User: A lysine on one helix of L-dopachrome isomerase, from Endopterygota, meets both acidic and aromatic side chains of a designed nanobody. How is the interface arranged around it?

The target sequence is MPHFRLETNVPQESIPKDFPITLCKILAKSLGKPLNYCVATVVGGVNMSFGGTTEPAAQATLMSIGALGVAENKKHSKALFEAVEQAIGVPANRMYILYQNSPTSDVGFNGTTFHDLFG

The starting nanobody is QVQLVESGGGLVQAGGSLRLSCAASRSISSLFEMGWYRQAPGKQRELVADIFSSGNAFYADSVKGRFTIARDNAKNTAYLQMNSLKPEDTAVYYCNALRLRGGVRELWGQGTQVTVSS

Structure prediction before any mutation:
Amino acid sequence: MPHFRLETNVPQESIPKDFPITLCKILAKSLGKPLNYCVATVVGGVNMSFGGTTEPAAQATLMSIGALGVAENKKHSKALFEAVEQAIGVPANRMYILYQNSPTSDVGFNGTTFHDLFG
Amino acid sequence: QVQLVESGGGLVQAGGSLRLSCAASRSISSLFEMGWYRQAPGKQRELVADIFSSGNAFYADSVKGRFTIARDNAKNTAYLQMNSLKPEDTAVYYCNALRLRGGVRELWGQGTQVTVSS
Repeated sequence: MPHFRLETNVPQESIPKDFPITLCKILAKSLGKPLNYCVATVVGGVNMSFGGTTEPAAQATLMSIGALGVAENKKHSKALFEAVEQAIGVPANRMYILYQNSPTSDVGFNGTTFHDLFG
Repeated sequence: QVQLVESGGGLVQAGGSLRLSCAASRSISSLFEMGWYRQAPGKQRELVADIFSSGNAFYADSVKGRFTIARDNAKNTAYLQMNSLKPEDTAVYYCNALRLRGGVRELWGQGTQVTVSS
């Protein structure tokens, strides 16, 4: 159910190929969700400005069915901002994460919705 | 190259305590994550406890409330305090670490045996 999508102006060739796998493991731990339902997407080489400059920057969305909220998102941010900075060199003050809590009816999987699968 | 060396395993009676240490050969401040996995005979390796460099700690349900993980960057060491030990905790315990800077690299120790007798 969780999906972390990160877009960055860091070149794609500079992004470790196994960073999305690592991000899925981070999501599973931080959100308390099964690893096999986690998706991570990292898109490099994006034409992007942050604050009117083109130094390394990123924009991300974390969609999840639950496990989001005021205290939870602070925990997720600490882990995800640090992972992105360490792995691809984007400073924490040049990145946004949009947190999006979705109901089970709004996430499709395996030809149906998670509402049908889990209620 | 960071090397991980576990210590503190051994034989202990049920209800007892042990403290595992995982010493890193270089500064652990560059490690995003350190943790402990265990593997009992005939079972798959499972996460026991994990701690991010941010200080966030995560525990398997089977050890929650009994085990505590900590990292000490000054000593380049992660610790697993294991209290109220049960025979079911018998396993080889492996230290694990993740470095992200300079490429994604997972590191493993050789493991230390923990045996809990009734």

Advisor: All structures and outcomes here are computed, with no measurement behind them. Numbering runs sequentially along each chain, without an antibody scheme.

That lysine is the target's K29. It forms salt bridges with the binder's E33 in CDR1 and D50 in CDR2, while the binder's F52 and F58 lie against it. F32 in CDR1 and L100 and R101 in CDR3 cover more of the target's helical surface, and V104 in CDR3 reaches a target loop.

User: The first round mutates the binder from F to S at position 32 and N to W at position 56. What happens?

Advisor: The modelled interaction gets much weaker, so the starting design remains the template, meaning the best design so far. F32 rests against the target's I26, E82, A83 and Q86, and N56 in CDR2 hydrogen-bonds to the backbone of target K75. The variant has no reliable pose. Losing the ring and adding a bulky tryptophan could each contribute.

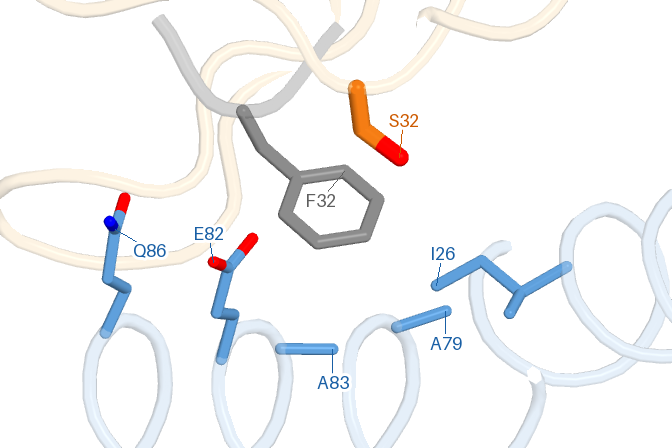
F to S at position 32 is shown near target I26, E82, A83 and Q86, with the old side chain gray, the new one orange and target residues blue. These views use one predicted model apiece and draw its polar contacts as dashes; the text counts only contacts that most of the models share.

User: What about F to Y at position 32 with F to Y at position 58?

Advisor: This is a far poorer predicted binder, and its placement is uncertain. In the template, F58 of CDR2 touches the target's K29, S30 and K75. Both rings survive, but each gains a hydroxyl, which may be costly to bury without a hydrogen-bond partner.

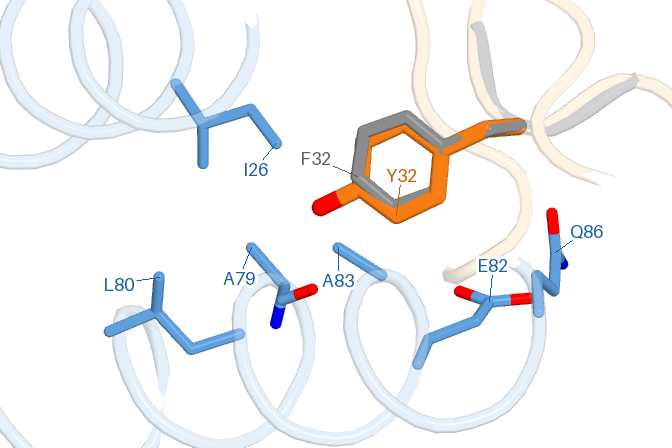
F to Y at position 32 is overlaid on the template's pose beside target I26, A79, L80 and A83.

User: And F to W at position 32 with G to K at position 102?

Advisor: The pair scores far below the template and yields no dependable pose. Tryptophan may be too large for F32's place on the helices. G102 in CDR3 only grazes target Q86, though replacing glycine could also restrict the loop.

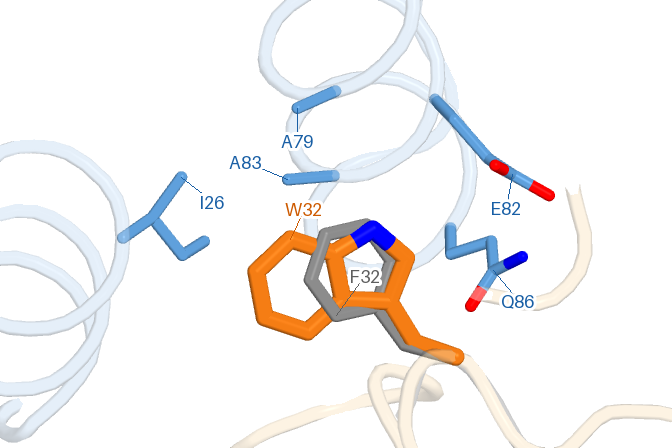
F to W at position 32 is placed on the template's pose among target I26, E82, A83 and Q86.

User: How does S to N at position 30 fare with D to E at position 50?

Advisor: It makes a much poorer predicted binder. S30 in CDR1 hardly meets target Q86, whereas D50 sits against K29 and pairs with its charge. Glutamate keeps the negative charge but is longer, which might spoil that geometry. The new contacts are unresolved, and neither mutation is isolated.

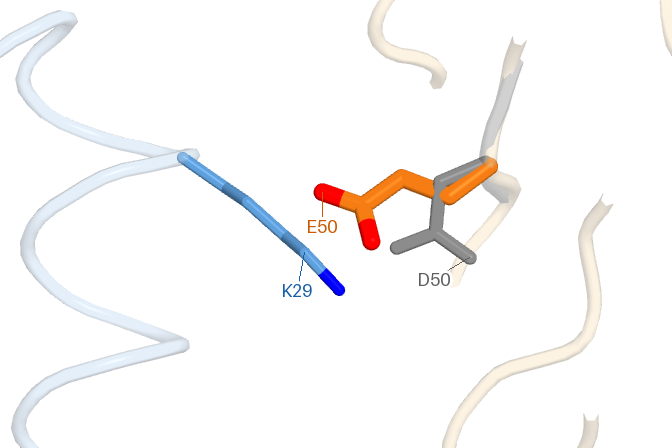
D to E at position 50 is superimposed on the template's pose next to target K29.

User: What does V to S at position 104 do alone?

Advisor: The modelled interaction gets weaker. V104 leans on P16 and D18 in the target's loop, while the serine variant cannot be placed confidently. A small polar side chain probably covers the proline's nonpolar ring less well.

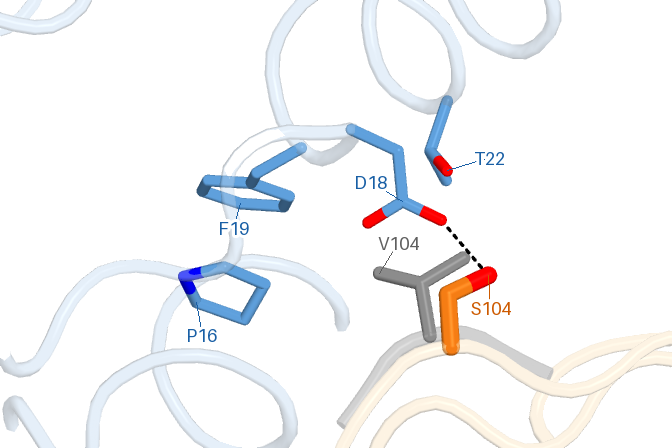
V to S at position 104 appears with target P16, D18, F19 and T22.

User: What follows from D to N at position 50 plus G to A at position 103?

Advisor: That variant scores far below the template, with no settled pose. Asparagine is about the size of aspartate but lacks the charge for a salt bridge to target K29. That is a plausible cause, although G103, which just brushes target P16, may matter for the shape of CDR3.

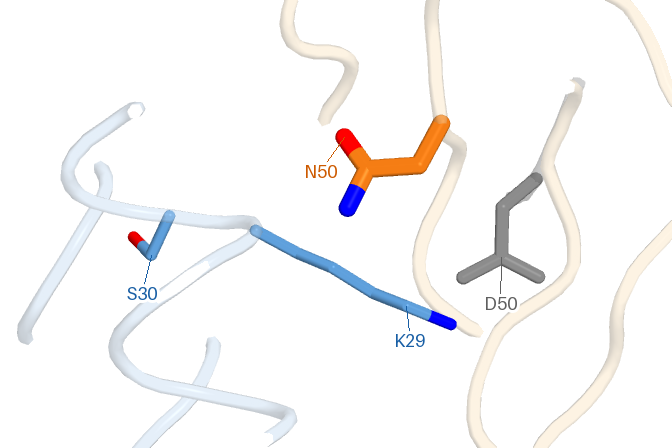
D to N at position 50 is drawn beside target K29 and S30.

User: How about L to Y at position 98 and R to K at position 101?

Advisor: Predicted binding is much weaker. In CDR3, L98 makes only glancing contact with target T22, and R101 lies along target Q86. Without a trustworthy pose for the variant, these contacts do not explain so large a loss.

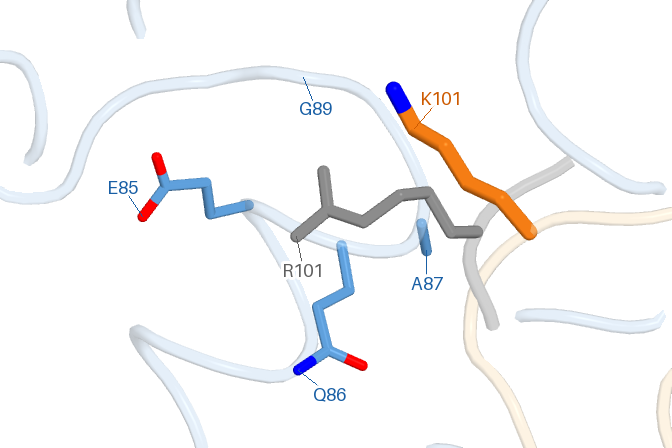
R to K at position 101 is laid onto the template's pose near target E85, Q86 and A87.

User: And S to K at position 53 with L to Y at position 100?

Advisor: The result is a far poorer predicted binder whose contacts are uncertain. S53 in CDR2 hydrogen-bonds to target E82, and L100 nestles against target A83, Q86 and A87. Lysine complements glutamate's charge but may overshoot a spot that serine reaches, and tyrosine may crowd the alanine patch.

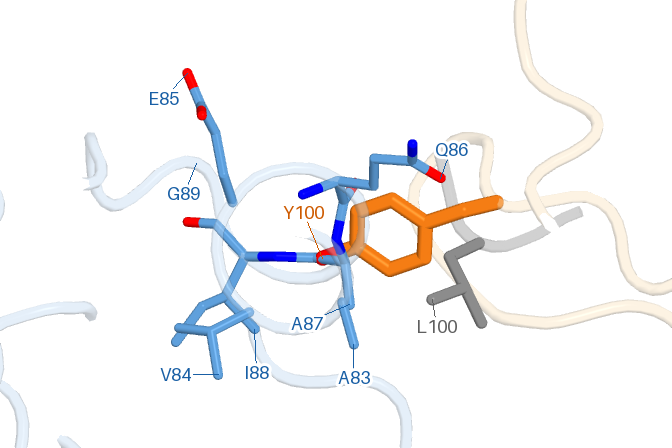
L to Y at position 100 is set on the template's pose against target A83, Q86 and A87.

User: What comes of V to A at position 104 with E to S at position 106?

Advisor: The modelled interaction weakens greatly, leaving no reliable pose. Alanine offers less surface than valine to the target's P16 and D18. E106 in CDR3 scarcely reaches target K25, but losing its charge could add to the cost.

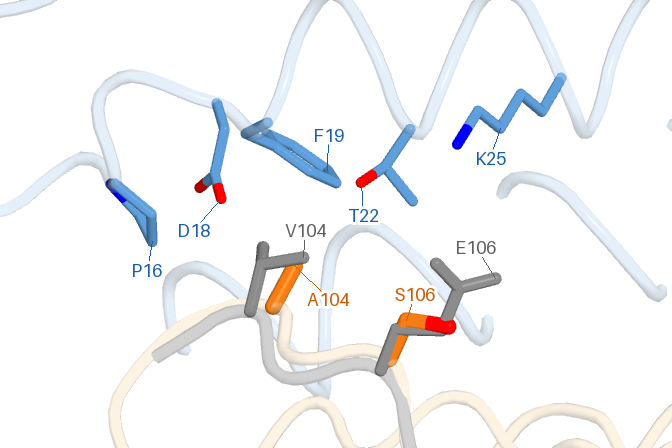
V to A at position 104 and E to S at position 106 are overlaid on the template's pose near target P16, D18 and K25.

User: What about F to M at position 32 by itself?

Advisor: It scores far below the template, and here position 32 alone is responsible. F32's contacts around target I26 and A83 give way to an uncertain pose. Methionine is nonpolar too, which suggests that this spot needs the flat, rigid shape of the phenyl ring.

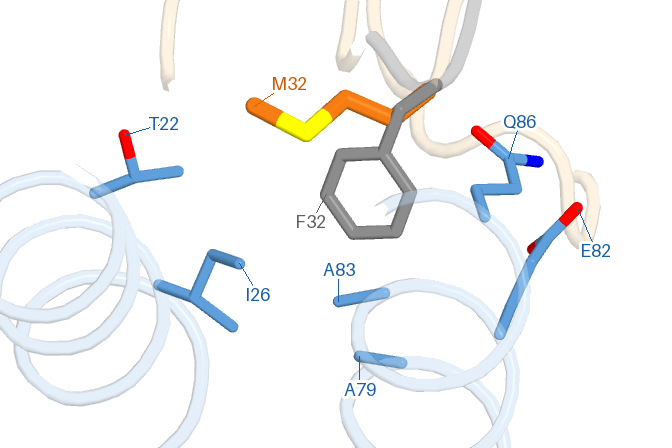
F to M at position 32 is placed on the template's pose beside target I26, E82, A83 and Q86.

User: How does a round with S to P at position 29 and V to I at position 104 turn out?

Advisor: The modelled interaction gets much stronger, and both mutations enter the template. I104 keeps valine's contacts with target P16 and D18 and also reaches F19, so its extra carbon may fill a nonpolar gap. The binder's position 29 has no persistent target contact before or after. Proline could still help by stiffening CDR1, so the credit cannot be assigned.

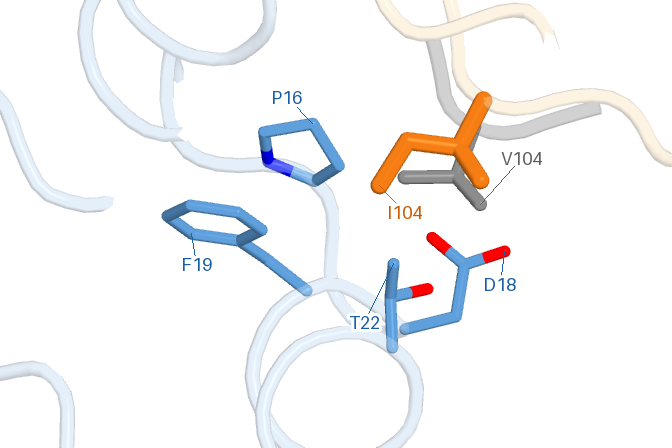
V to I at position 104 is shown with target P16, D18, F19 and T22.

User: From that template, what do L to A at position 98 and I to F at position 104 do?

Advisor: They give a much poorer predicted binder that cannot be placed with confidence. Phenylalanine may be too bulky where isoleucine meets target P16, D18 and F19. Trimming L98, despite its marginal contact with target T22, might remove support for CDR3.

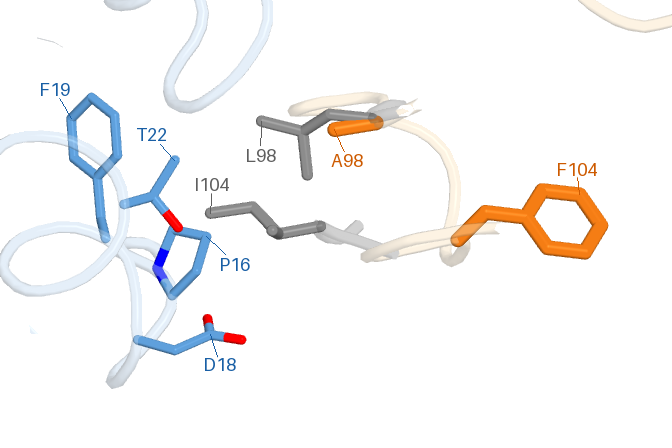
I to F at position 104 and L to A at position 98 are superimposed on the template's pose near target P16, F19 and T22.

User: And L to I at position 100?

Advisor: It scores about level with the template, which keeps L100. Isoleucine covers the same target residues, A83, Q86 and A87, so either branched shape seems to fit. The binder's R101 gains a salt bridge to target E85, without a clear net benefit.

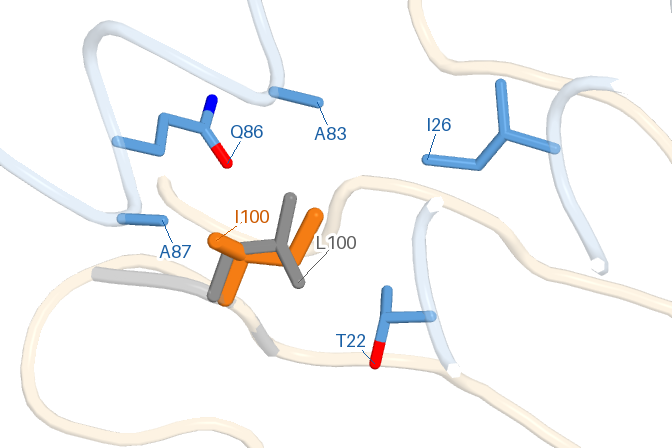
L to I at position 100 is drawn with target A83, Q86 and A87.

User: What happens with R to S at position 101 and I to Y at position 104?

Advisor: The modelled interaction becomes far weaker, and the pose is unresolved. Serine may be too short to replace arginine against target Q86. Tyrosine, like phenylalanine, may overfill the space by target P16 and F19, though neither ring is tried alone.

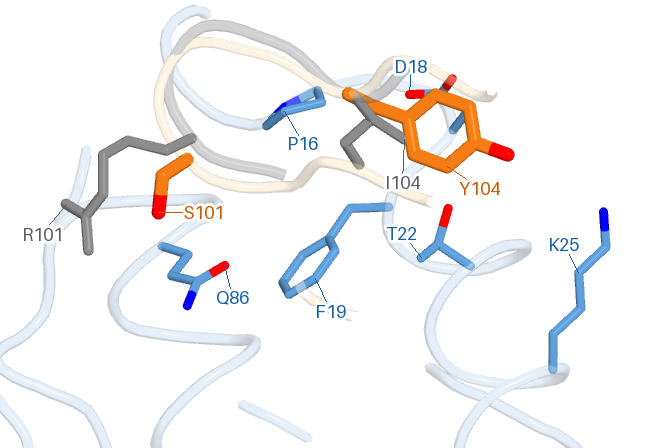
I to Y at position 104 and R to S at position 101 are laid onto the template's pose near target P16, F19 and Q86.

User: How about R to K at position 101 with G to L at position 102?

Advisor: Predicted binding is essentially unchanged, and neither mutation is kept. K101 lies against target Q86 as arginine does, and L102 skims it as lightly as glycine. This apparent tolerance hints that the earlier losses involving K101 and K102 owe more to the accompanying Y98 and W32, though the template differs.

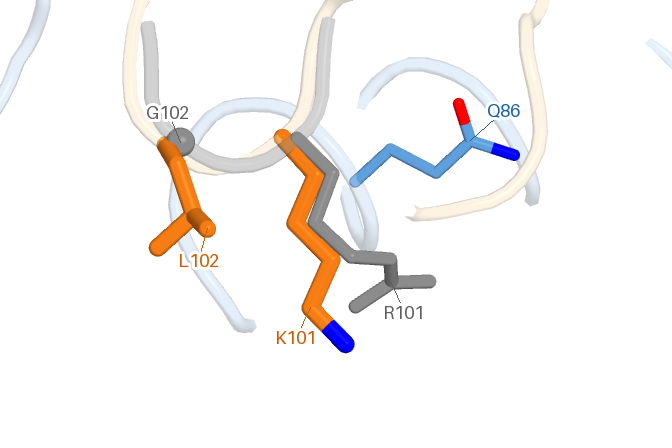
R to K at position 101 and G to L at position 102 appear beside target Q86.

User: What does E to A at position 33 do?

Advisor: It makes a better predicted binder and becomes the template. E33's salt bridge to target K29 disappears, and A33 makes no lasting target contact, so the contacts at this position do not explain the gain. Perhaps D50 already satisfies the lysine, and a second carboxylate costs more to strip of water than it returns.

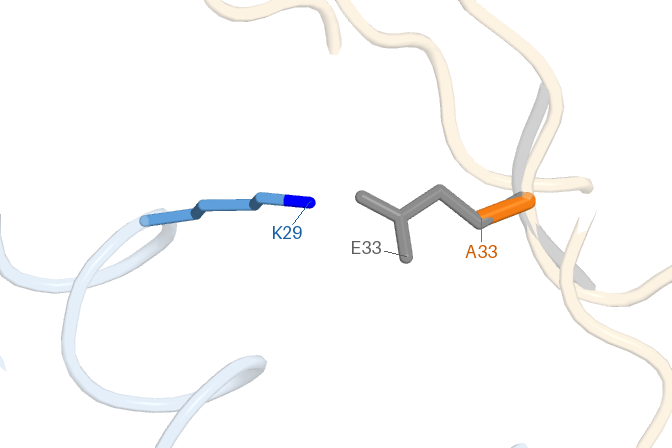
E to A at position 33 is shown next to target K29.

User: Which design is best overall, and what does this target want?

Advisor: The best carries P29, A33 and I104, and scores far above the start with a confidently predicted interface.

Its sequence is QVQLVESGGGLVQAGGSLRLSCAASRSIPSLFAMGWYRQAPGKQRELVADIFSSGNAFYADSVKGRFTIARDNAKNTAYLQMNSLKPEDTAVYYCNALRLRGGIRELWGQGTQVTVSS

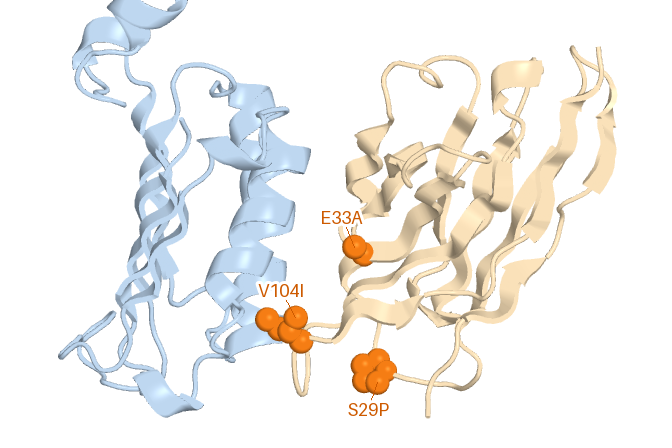
The whole final complex shows the target in pale blue, the binder in pale orange and the side chains that differ from the start as orange spheres.

The predictions favor phenylalanine at binder position 32, against the target's helical patch of I26, A79, E82, A83 and Q86. They also favor medium-sized branched side chains in CDR3: leucine or isoleucine at 100 over target A83 and A87, and isoleucine at 104, introduced together with P29, against target P16, D18, F19 and T22. Arginine or lysine at 101 can cover target Q86.

Around target K29, the preferred design keeps the short, charged D50 and the rings of F52 and F58, with alanine replacing the second acid at 33. The binder's S53 and S54 hydrogen-bond with target E82, and N56 with the backbone of target K75, though their individual worth is untested.

The predictions argue most directly against methionine at 32 and serine at 104. With less certainty, because the mutations come in pairs, they also disfavor the other replacements tried for F32, lengthening or neutralizing D50, shrinking 98 or 104 to alanine, and aromatic rings at 98, 100 or 104.